# Mutating a minibinder against a bacterial cupin domain

The target was a bacterial cupin type-2 domain-containing protein.

Target sequence: MKNLFDKKNIDWSKEISEILATGSNVRVERIVSTGQSSPKDFWYDQEEFEWVCVIQGEGIIDWADGARRTLKVGDWVLISPHEKHRVSSTTKEPPCIWLAFFWKE

Starting binder sequence: SSSSEEELEAEHSRELAEVLRELFDAFDELAEVQEKSGKGSGGGFNFDPDDLTEEEREAEQRLNRAMEKFPEIAKEFAERRRAARAAAS

The two are predicted to dock like this:
């Protein structure tokens, strides 16, 4: 797979994640959301750093402390370990495509 | 200067964009090399170290070096962004 905007591997009923590359301490994922959001009252609390960028569509990330970021194409955030966050909204048309780097220190 | 903050943000953006360009160039190089060796089936990239030609090994090493640099660069840019926004508040 060579095209980040490829509409193949899109499931309109659920979010799909694909690992693009894995290094010794970092992995890169392409994540396609088609309007999905985190379940009510669900917060991610992860061991990993996550750098995530929107490369198509838009997504909204909420943090448990009340912070909120609307990410449009080219926007990114760095999420530190144990920063509780959730995805409160993603666009369906066009699908929201995320490029995410995960690593531990 | 009132424009120095904007110039600093533009410089940071270009630096991050260059890192990402290098990373995507490495992805493209590995994918191209794997396609030439007949390994272009399926999604993702083949990282099986026992099934690599010399050319594939070199491309994988370039990709790995770019990927391994990314964490520190990403943290640096996040810190710069935070500092710049704090100074503007």
């Amino acid at each position: 797979m060579k095209n980040l905007f490829d509409k193949k591997n899109i499931d309109w009923s659920k979010e799909i994640s694909e690992i693009l590359a894995t290094g010794s301490n970092v992995r890169v994922e392409r994540i396609v959301s088609t309007g999905q959001s985190s379940p009510k009252d669900f917060w991610y609390d992860q061991e990993e750093f996550e750098w995530v960028c929107v490369i198509q569509g838009e997504g909204i990330i909420d943090w448990a402390d009340g912070a909120r970021r609307t990410l449009k194409v080219g926007d990114w955030v760095l999420i530190s370990p144990h920063e509780k966050h959730r995805v409160s909204s993603t666009t369906k048309e066009p699908p929201c495509i995320w490029l995410a780097f995960f690593w531990k220190e | 200067s009132s424009s120095s903050e904007e110039e600093l943000e533009a410089e940071h953006s270009r630096e991050l964009a260059e890192v990402l360009r290098e990373l995507f160039d490495a992805f493209d190089e590995l994918a191209e090399v794997q396609e030439k060796s007949g390994k272009g089936s399926g999604g993702g990239f083949n990282f099986d170290p026992d099934d690599l030609t010399e050319e594939e090994r070199e491309a994988e090493q370039r990709l790995n070096r770019a990927m391994e640099k990314f964490p520190e660069i990403a943290k640096e840019f996040a810190e710069r962004r935070r500092a710049a926004r704090a100074a503007a508040s």

All structures and changes in binding described here were predicted computationally, and none was confirmed by measurement.

Step 1. The starting binder, the first baseline, received M to F at position 67, F to L at 70, P to R at 71 and A to I at 74. By the calculation, binding was severely compromised, and the set was discarded. These second-helix residues had covered a hydrophobic patch including target V26, V28, W51, F101 and W103. The variant could not be placed reliably, perhaps because a rigid ring at 67 or a charge at 71 fitted that patch poorly.

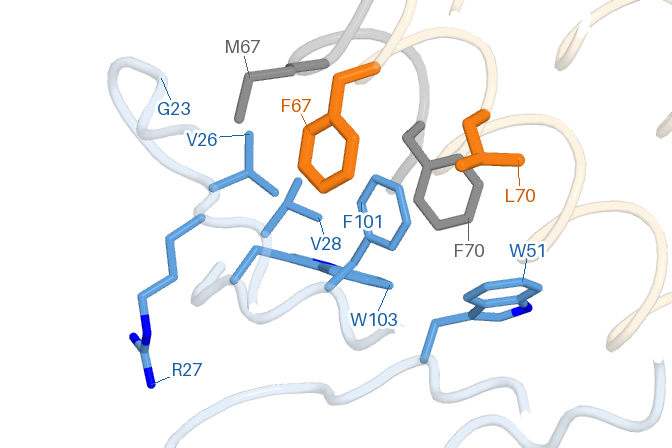
M67F and F70L overlaid on the earlier pose near target V26, V28, W51, F101 and W103, with old side chains gray, new ones orange and target residues blue. Each close-up shows one of several predicted models, with close polar atoms joined by dashes; some don't hold up in repeat predictions, and the text doesn't count them.

Step 2. L to R at position 63, with E to Q at 68, was expected to weaken binding and was not kept. Binder L63 had grazed target A21, and E68 had hydrogen-bonded to target S24. Glutamine can still form such bonds, so the charge beside nonpolar A21 was a plausible cause, though the new pose was too uncertain to tell.

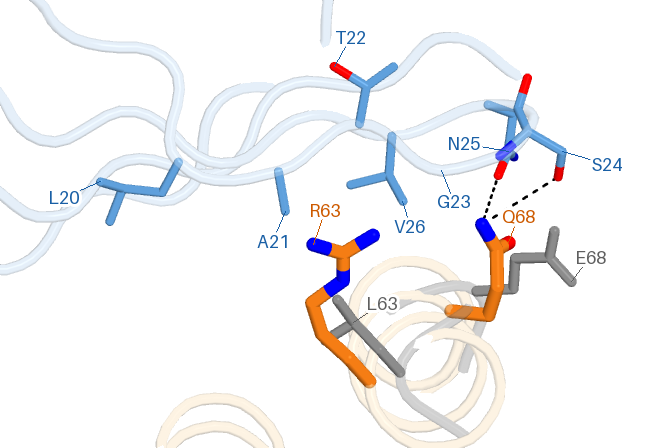
E68Q and L63R near target A21, T22, G23 and S24.

Step 3. With S to G at position 2, L to P at 16, F to M at 70 and A to L at 74, predicted binding fell sharply, and the baseline stood. No dependable complex emerged. Binder L16 had rested against target W76 from within the first helix. Proline lacks the amide hydrogen that a helix needs, and its disruption could have masked any effect of the other mutations.

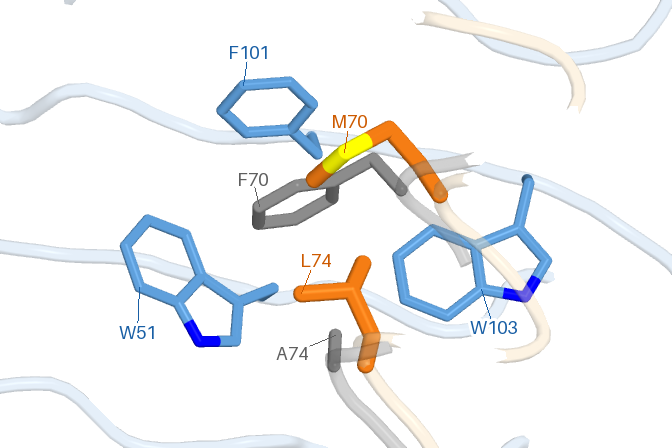
A74L and F70M overlaid on the earlier pose beside target W51, F101 and W103.

Step 4. The modelled effect of L to I at position 20, F to W at 70, K to M at 75 and A to M at 78 was reduced engagement, so none was retained. Binder L20 and F70 had shared target W51 and F101, where a bulkier tryptophan may have been crowded. Methionine also could not continue the salt bridge from binder K75 to target E105. With the pose unresolved, neither explanation could be checked.

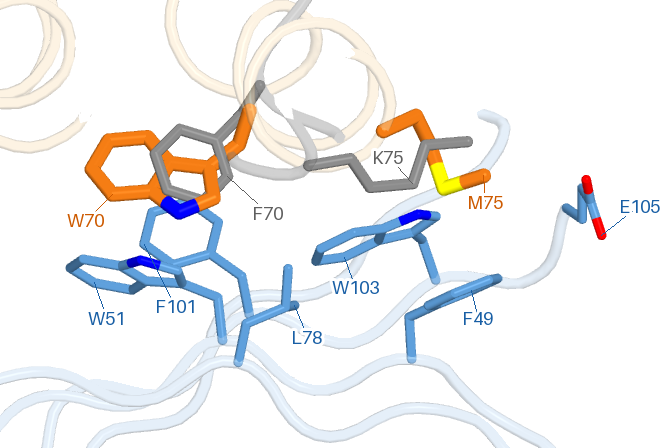
K75M and F70W near target F49, W51, F101, W103 and E105.

Step 5. By the calculation, L to R at position 16, F to M at 24, F to Y at 47 and K to D at 75 were roughly neutral, and the baseline was unchanged. The binder sat differently, with R16 and D75 making no lasting contact. Its M24 met target W51, L99 and F101, whereas F24 had met L4 and L99. Loop residue Y47 gained contacts with target T22, G23 and S24, including a hydrogen bond to the S24 backbone. These gains may have offset the losses.

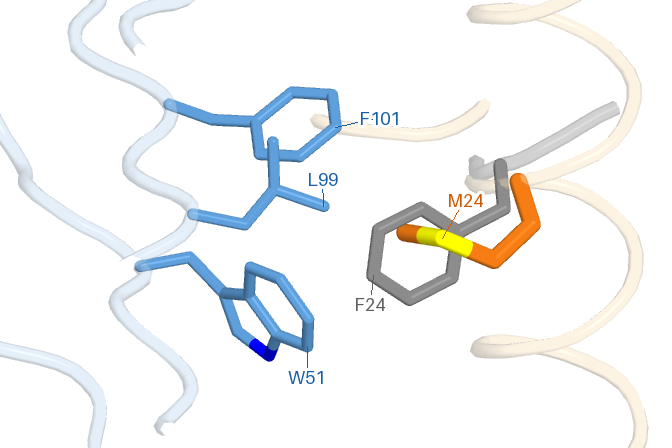
F24M beside target W51, L99 and F101, with the old binder superimposed on the new pose.

Step 6. P to E at position 71, E to R at 72, A to S at 74 and A to I at 78 were expected to weaken binding and were dropped. Arginine might have relieved the repulsion between binder E72 and target E105. However, positions 71 and 74 had faced target W103 and W51, and polar groups probably suited those rings poorly. The variant's placement was uncertain.

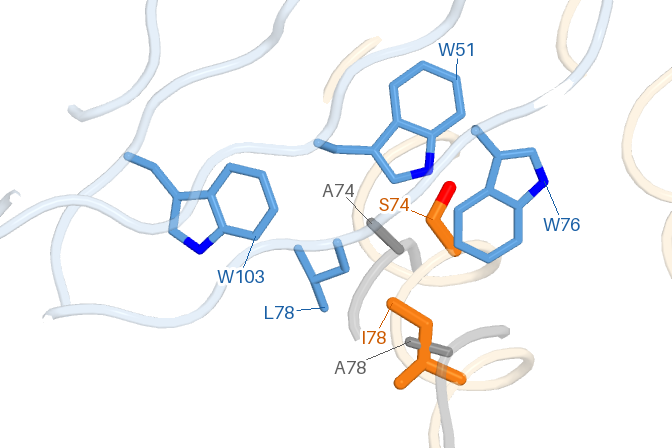
A78I and A74S overlaid on the earlier pose near target W51, W76, L78 and W103.

Step 7. In the presence of D to E at position 28, E to A at 35, A to P at 74 and A to M at 78, modelled binding was greatly diminished, and the set was rejected. No credible pose was found. Alanine removed the charge that had paired binder E35 with target K2, while proline may have distorted the second helix where it met target W51.

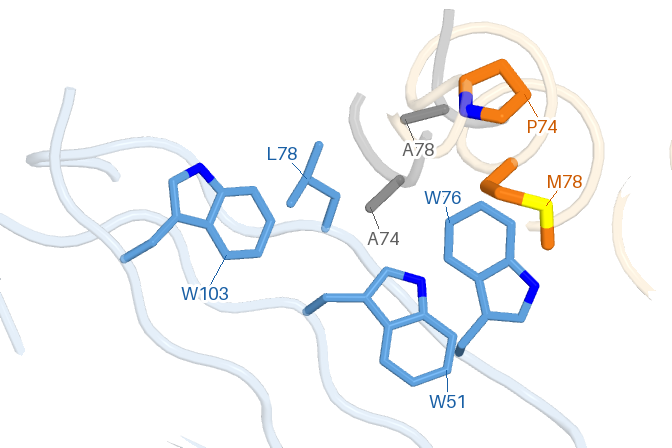
A78M and A74P overlaid on the earlier pose near target W51, W76, L78 and W103.

Step 8. For L to P at position 23 with F to L at 47, predicted engagement lay far below the baseline, which was kept. Binder F47 had made no persistent contact, whereas L23 had lain against target F101. Although the complex was unresolved, proline was the likelier cause, since it both shortened a contacting side chain and interrupted the first helix.

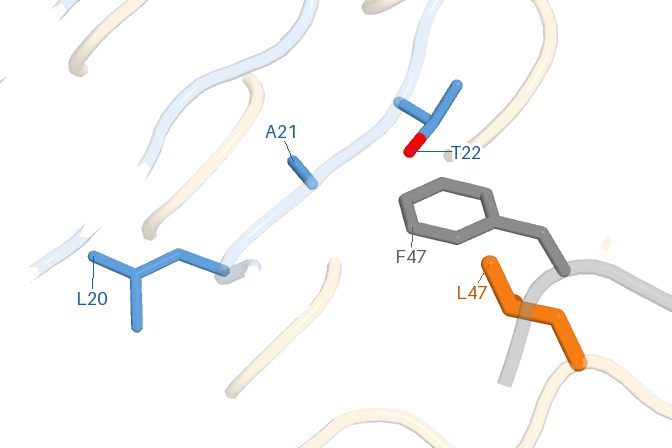
F47L overlaid on the earlier pose near target L20, A21 and T22.

Step 9. L to Q at position 16, F to Q at 27, E to L at 68 and K to I at 75 were computed to compromise binding badly and were discarded. The glutamines put polar amides where the binder had covered target W76, L20 and A21. The other mutations removed polar partners for target S24 and E105. Without a trustworthy pose, these losses could not be separated.

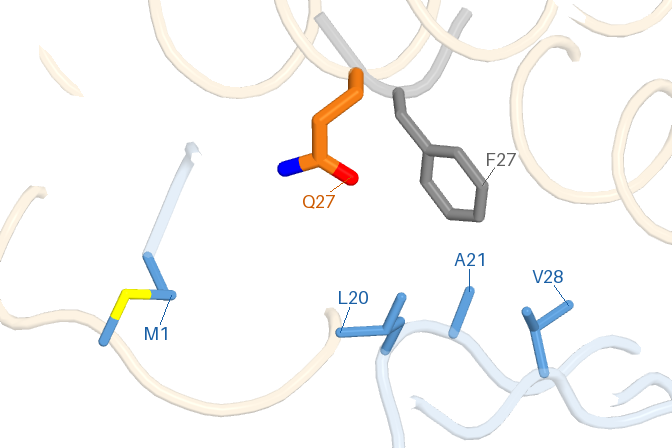
F27Q overlaid on the earlier pose near target M1, L20, A21 and V28.

Step 10. L to I at position 16, F to L at 24, N to Q at 64 and A to L at 84 were expected to weaken binding, and the baseline remained. Binder positions 64 and 84 had contributed little contact. Leucine at 24 may have fallen short of target L4 and L99, or isoleucine at 16 may have fitted target W76 less well, but the model settled on no clear arrangement.

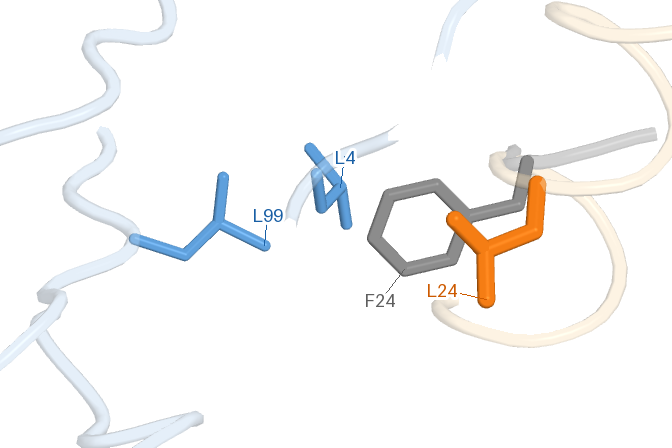
F24L beside target L4 and L99.

Step 11. With L to I at position 20 and L to K at 63, binding appeared much diminished in the prediction, and neither was adopted. The binder's position was again doubtful. Isoleucine branches nearer the backbone than leucine, which could have spoiled the fit against target W51 and F101. Lysine placed a charge near target A21. Each resembled a mutation in an earlier weakened variant, but neither was tested alone.

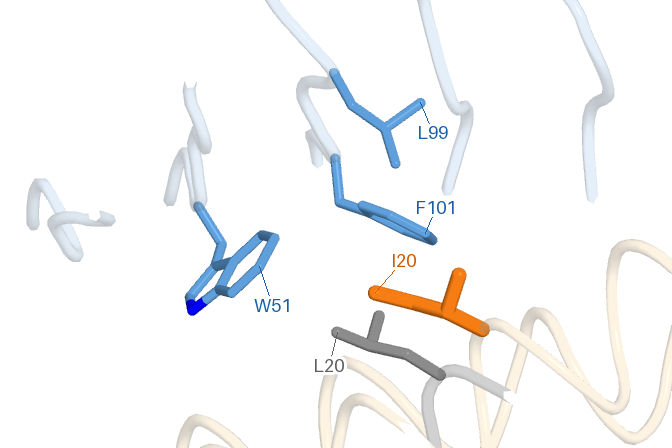
L20I beside target W51, L99 and F101.

Step 12. The computed effect of G to S at position 44 and F to Y at 45 was improved engagement, and this variant became the baseline. Both residues lay in the binder's loop and had no sustained target contact before or after, so their contacts did not explain the gain. Serine is less flexible than glycine and tyrosine more polar than phenylalanine, which might have steadied an exposed loop.

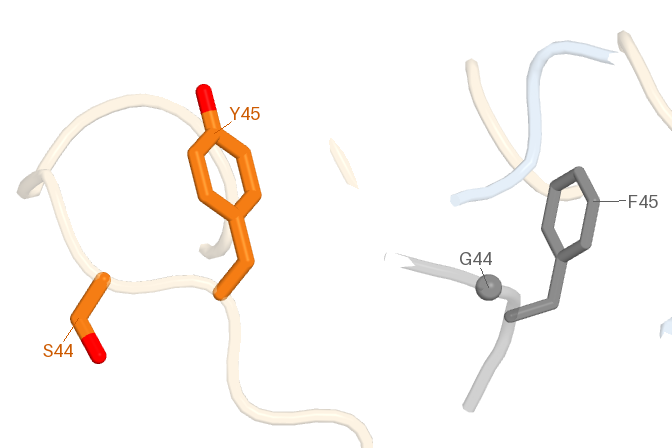
F45Y and G44S, with the old binder superimposed on the new pose and no target residue near enough to draw.

Step 13. By the calculation, N to I at position 46 and K to R at 75 greatly impaired binding, and both were dropped. In the new baseline, binder K75 lay against target F49 and formed a salt bridge with target E105, while N46 had no stable contact. Arginine kept the charge and no reliable pose was obtained, so the contacts left this result unexplained.

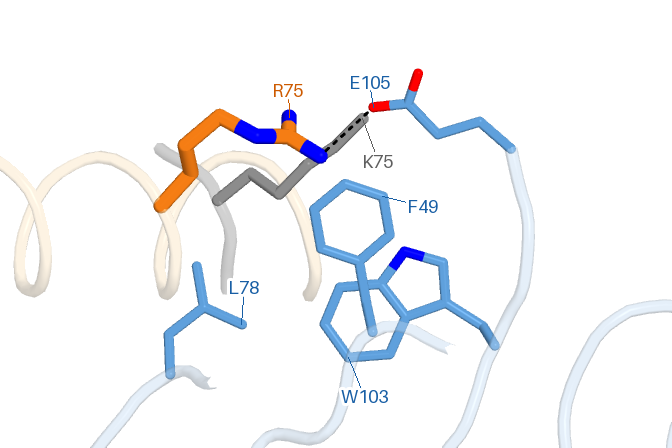
K75R near target F49, L78, W103 and E105.

Step 14. F to W at position 70, with R to N at 81, was expected to weaken binding markedly and was rejected. The complex was poorly defined. As in step 4, tryptophan may have been too large for the space by target W51 and F101. Binder R81 had lain along target W76 and hydrogen-bonded to its backbone, which the shorter asparagine probably could not reach.

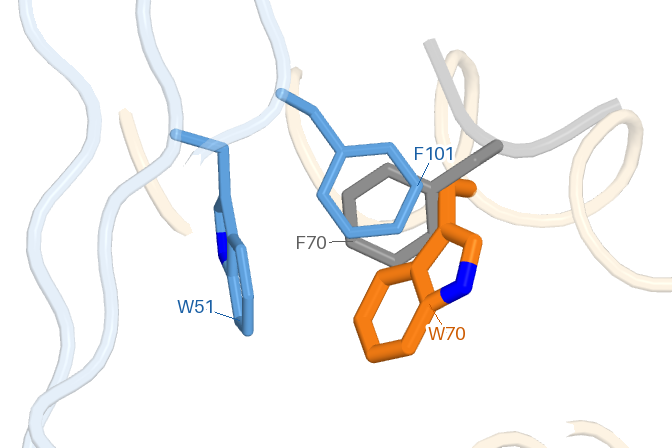
F70W overlaid on the earlier pose beside target W51 and F101.

Step 15. In the presence of E to S at position 68, P to D at 71, K to N at 75 and R to K at 81, predicted binding dropped steeply, and the baseline held. Binder E68 had by then only brushed the target. Aspartate brought a charge to the contact with target W103, and lysine lacked arginine's flat hydrogen-bonding group at target W76. Either might have mattered, but no convincing pose was available to judge.

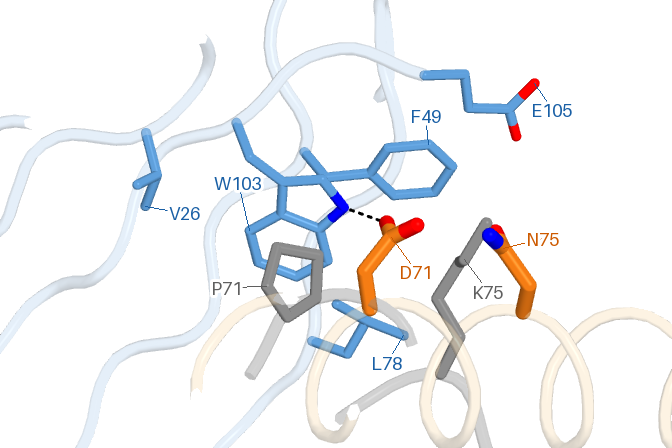
K75N and P71D near target V26, F49, W103 and E105.

Step 16. For A to E at position 31 with R to M at 81, modelled engagement was far below the baseline, and the pair was set aside. Binder A31 had only skimmed target K2, and glutamate could in principle have paired with that lysine. Methionine, however, could not donate the hydrogen bond that R81 had made to the target backbone. This may have been the larger effect, although the pose was indeterminate.

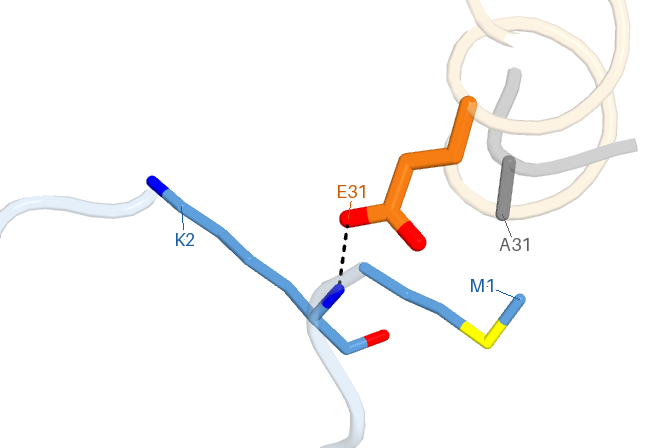
A31E near target M1 and K2.

Step 17. F to Y at position 47, E to T at 68, A to L at 74 and K to H at 75 were computed to compromise binding severely and were not carried forward. Leucine added bulk beside target W51, while the shorter, mostly uncharged histidine was unlikely to keep the salt bridge to target E105. The binder could not be positioned with confidence, leaving the cause open.

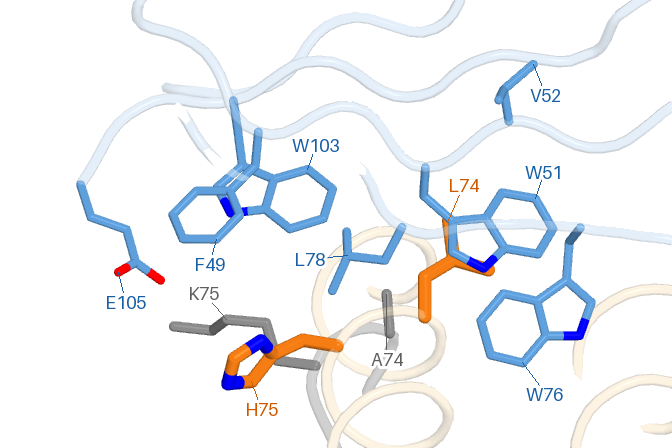
K75H and A74L overlaid on the earlier pose near target F49, W51, W103 and E105.

Step 18. F to L at position 27, F to M at 70, P to V at 71 and A to L at 74 were expected to improve binding greatly, and they entered the baseline. Binder L27 still met target L20, and M70 still met target W51 and F101. V71 added target V26 to the existing W103 contact, and L74 reached target W103 as well as W51. The pose shifted: binder E9 gained a salt bridge to target R69 and a contact with W76, and binder S13 hydrogen-bonded to W76, while binder K75 lost target F49 and E105.

Flexible methionine may have made room for leucine, and replacing proline may have regularized the helix, but no single mutation could be credited. M70 and L74 had also appeared in step 3, which suggested that their companions there, probably P16, had caused that loss.

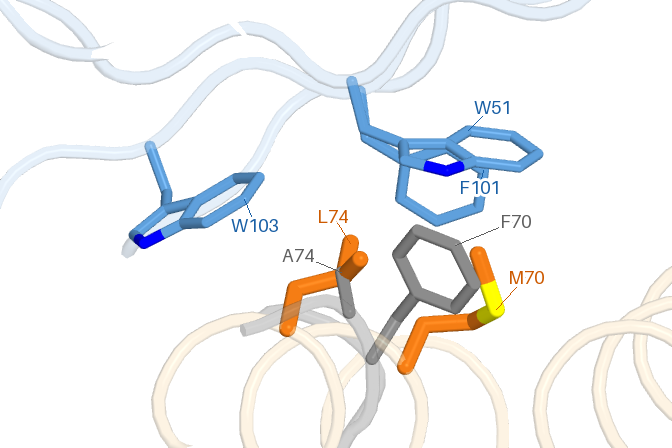
A74L and F70M beside target W51, F101 and W103.

Step 19. With F to R at position 24, M to I at 67, F to R at 77 and R to A at 81, predicted binding was diminished, and the baseline was retained. The binder took another pose. Its position 24 moved from target L4 and L99 to W76, and position 67 left target A21, T22, V26 and V28 for L4, L99 and F101. Binder R77 formed a salt bridge with target E105 in place of nonpolar contacts with W76 and L78. A81 lost the polar links that R81 had by then made to the target's L78 backbone, S80 and E83. The new contacts apparently did not repay these losses.

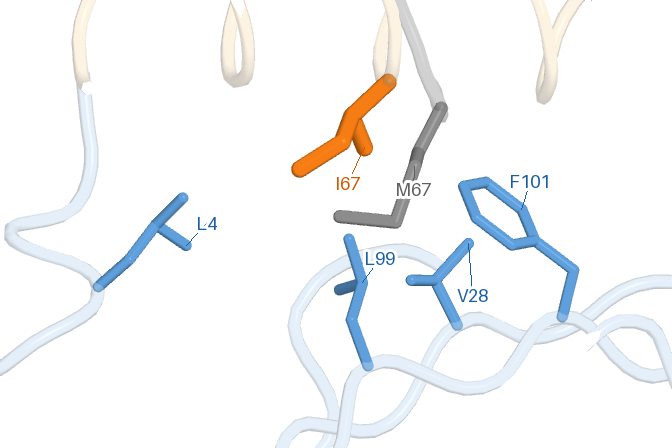
M67I near target L4, V28, L99 and F101, with the old binder superimposed on the new pose.

The best design was that of step 18, which also carried the loop mutations of step 12. It was predicted to bind far better than the starting binder, through a confidently modelled interface.

Final binder sequence: SSSSEEELEAEHSRELAEVLRELFDALDELAEVQEKSGKGSGGSYNFDPDDLTEEEREAEQRLNRAMEKMVEILKEFAERRRAARAAAS

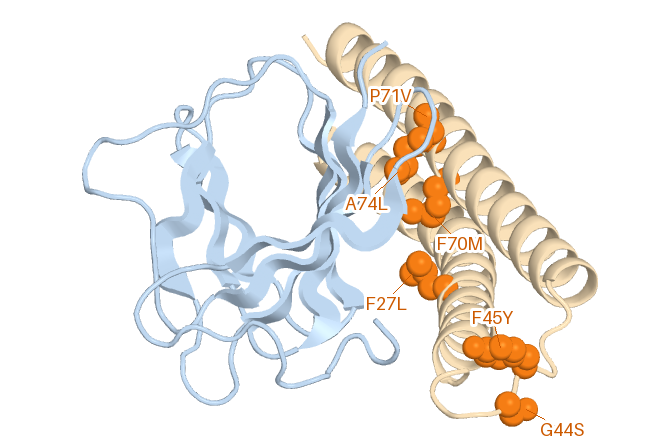
The final complex, with the target pale blue, the binder pale orange and side chains that differ from the start shown as orange spheres.

The predictions favored nonpolar coverage of the target's strands, centered on W51, F101 and W103. On the binder's first helix, leucines at 16, 20 and 23 covered target W76, W51 and F101, while F24 and L27 extended the contact to target L4, L99 and L20. On the second, L63 and M67 covered the region from target A21 to V28, and F77 met target W76 and L78. The largest predicted gain came with medium-sized, nonaromatic side chains at binder positions 27, 70, 71 and 74.

At the edge of this patch, the predictions favored polar partners: binder E9 for target R69, S13 for target W76, and arginines at 81 and 85 for target E83. The salt bridge to target E105 was dispensable. They disfavored variants with new prolines in the helices, charges at 63 or 71, isoleucine at 20, tryptophan at 70 or any replacement of R81, although each of these was tested only alongside other mutations.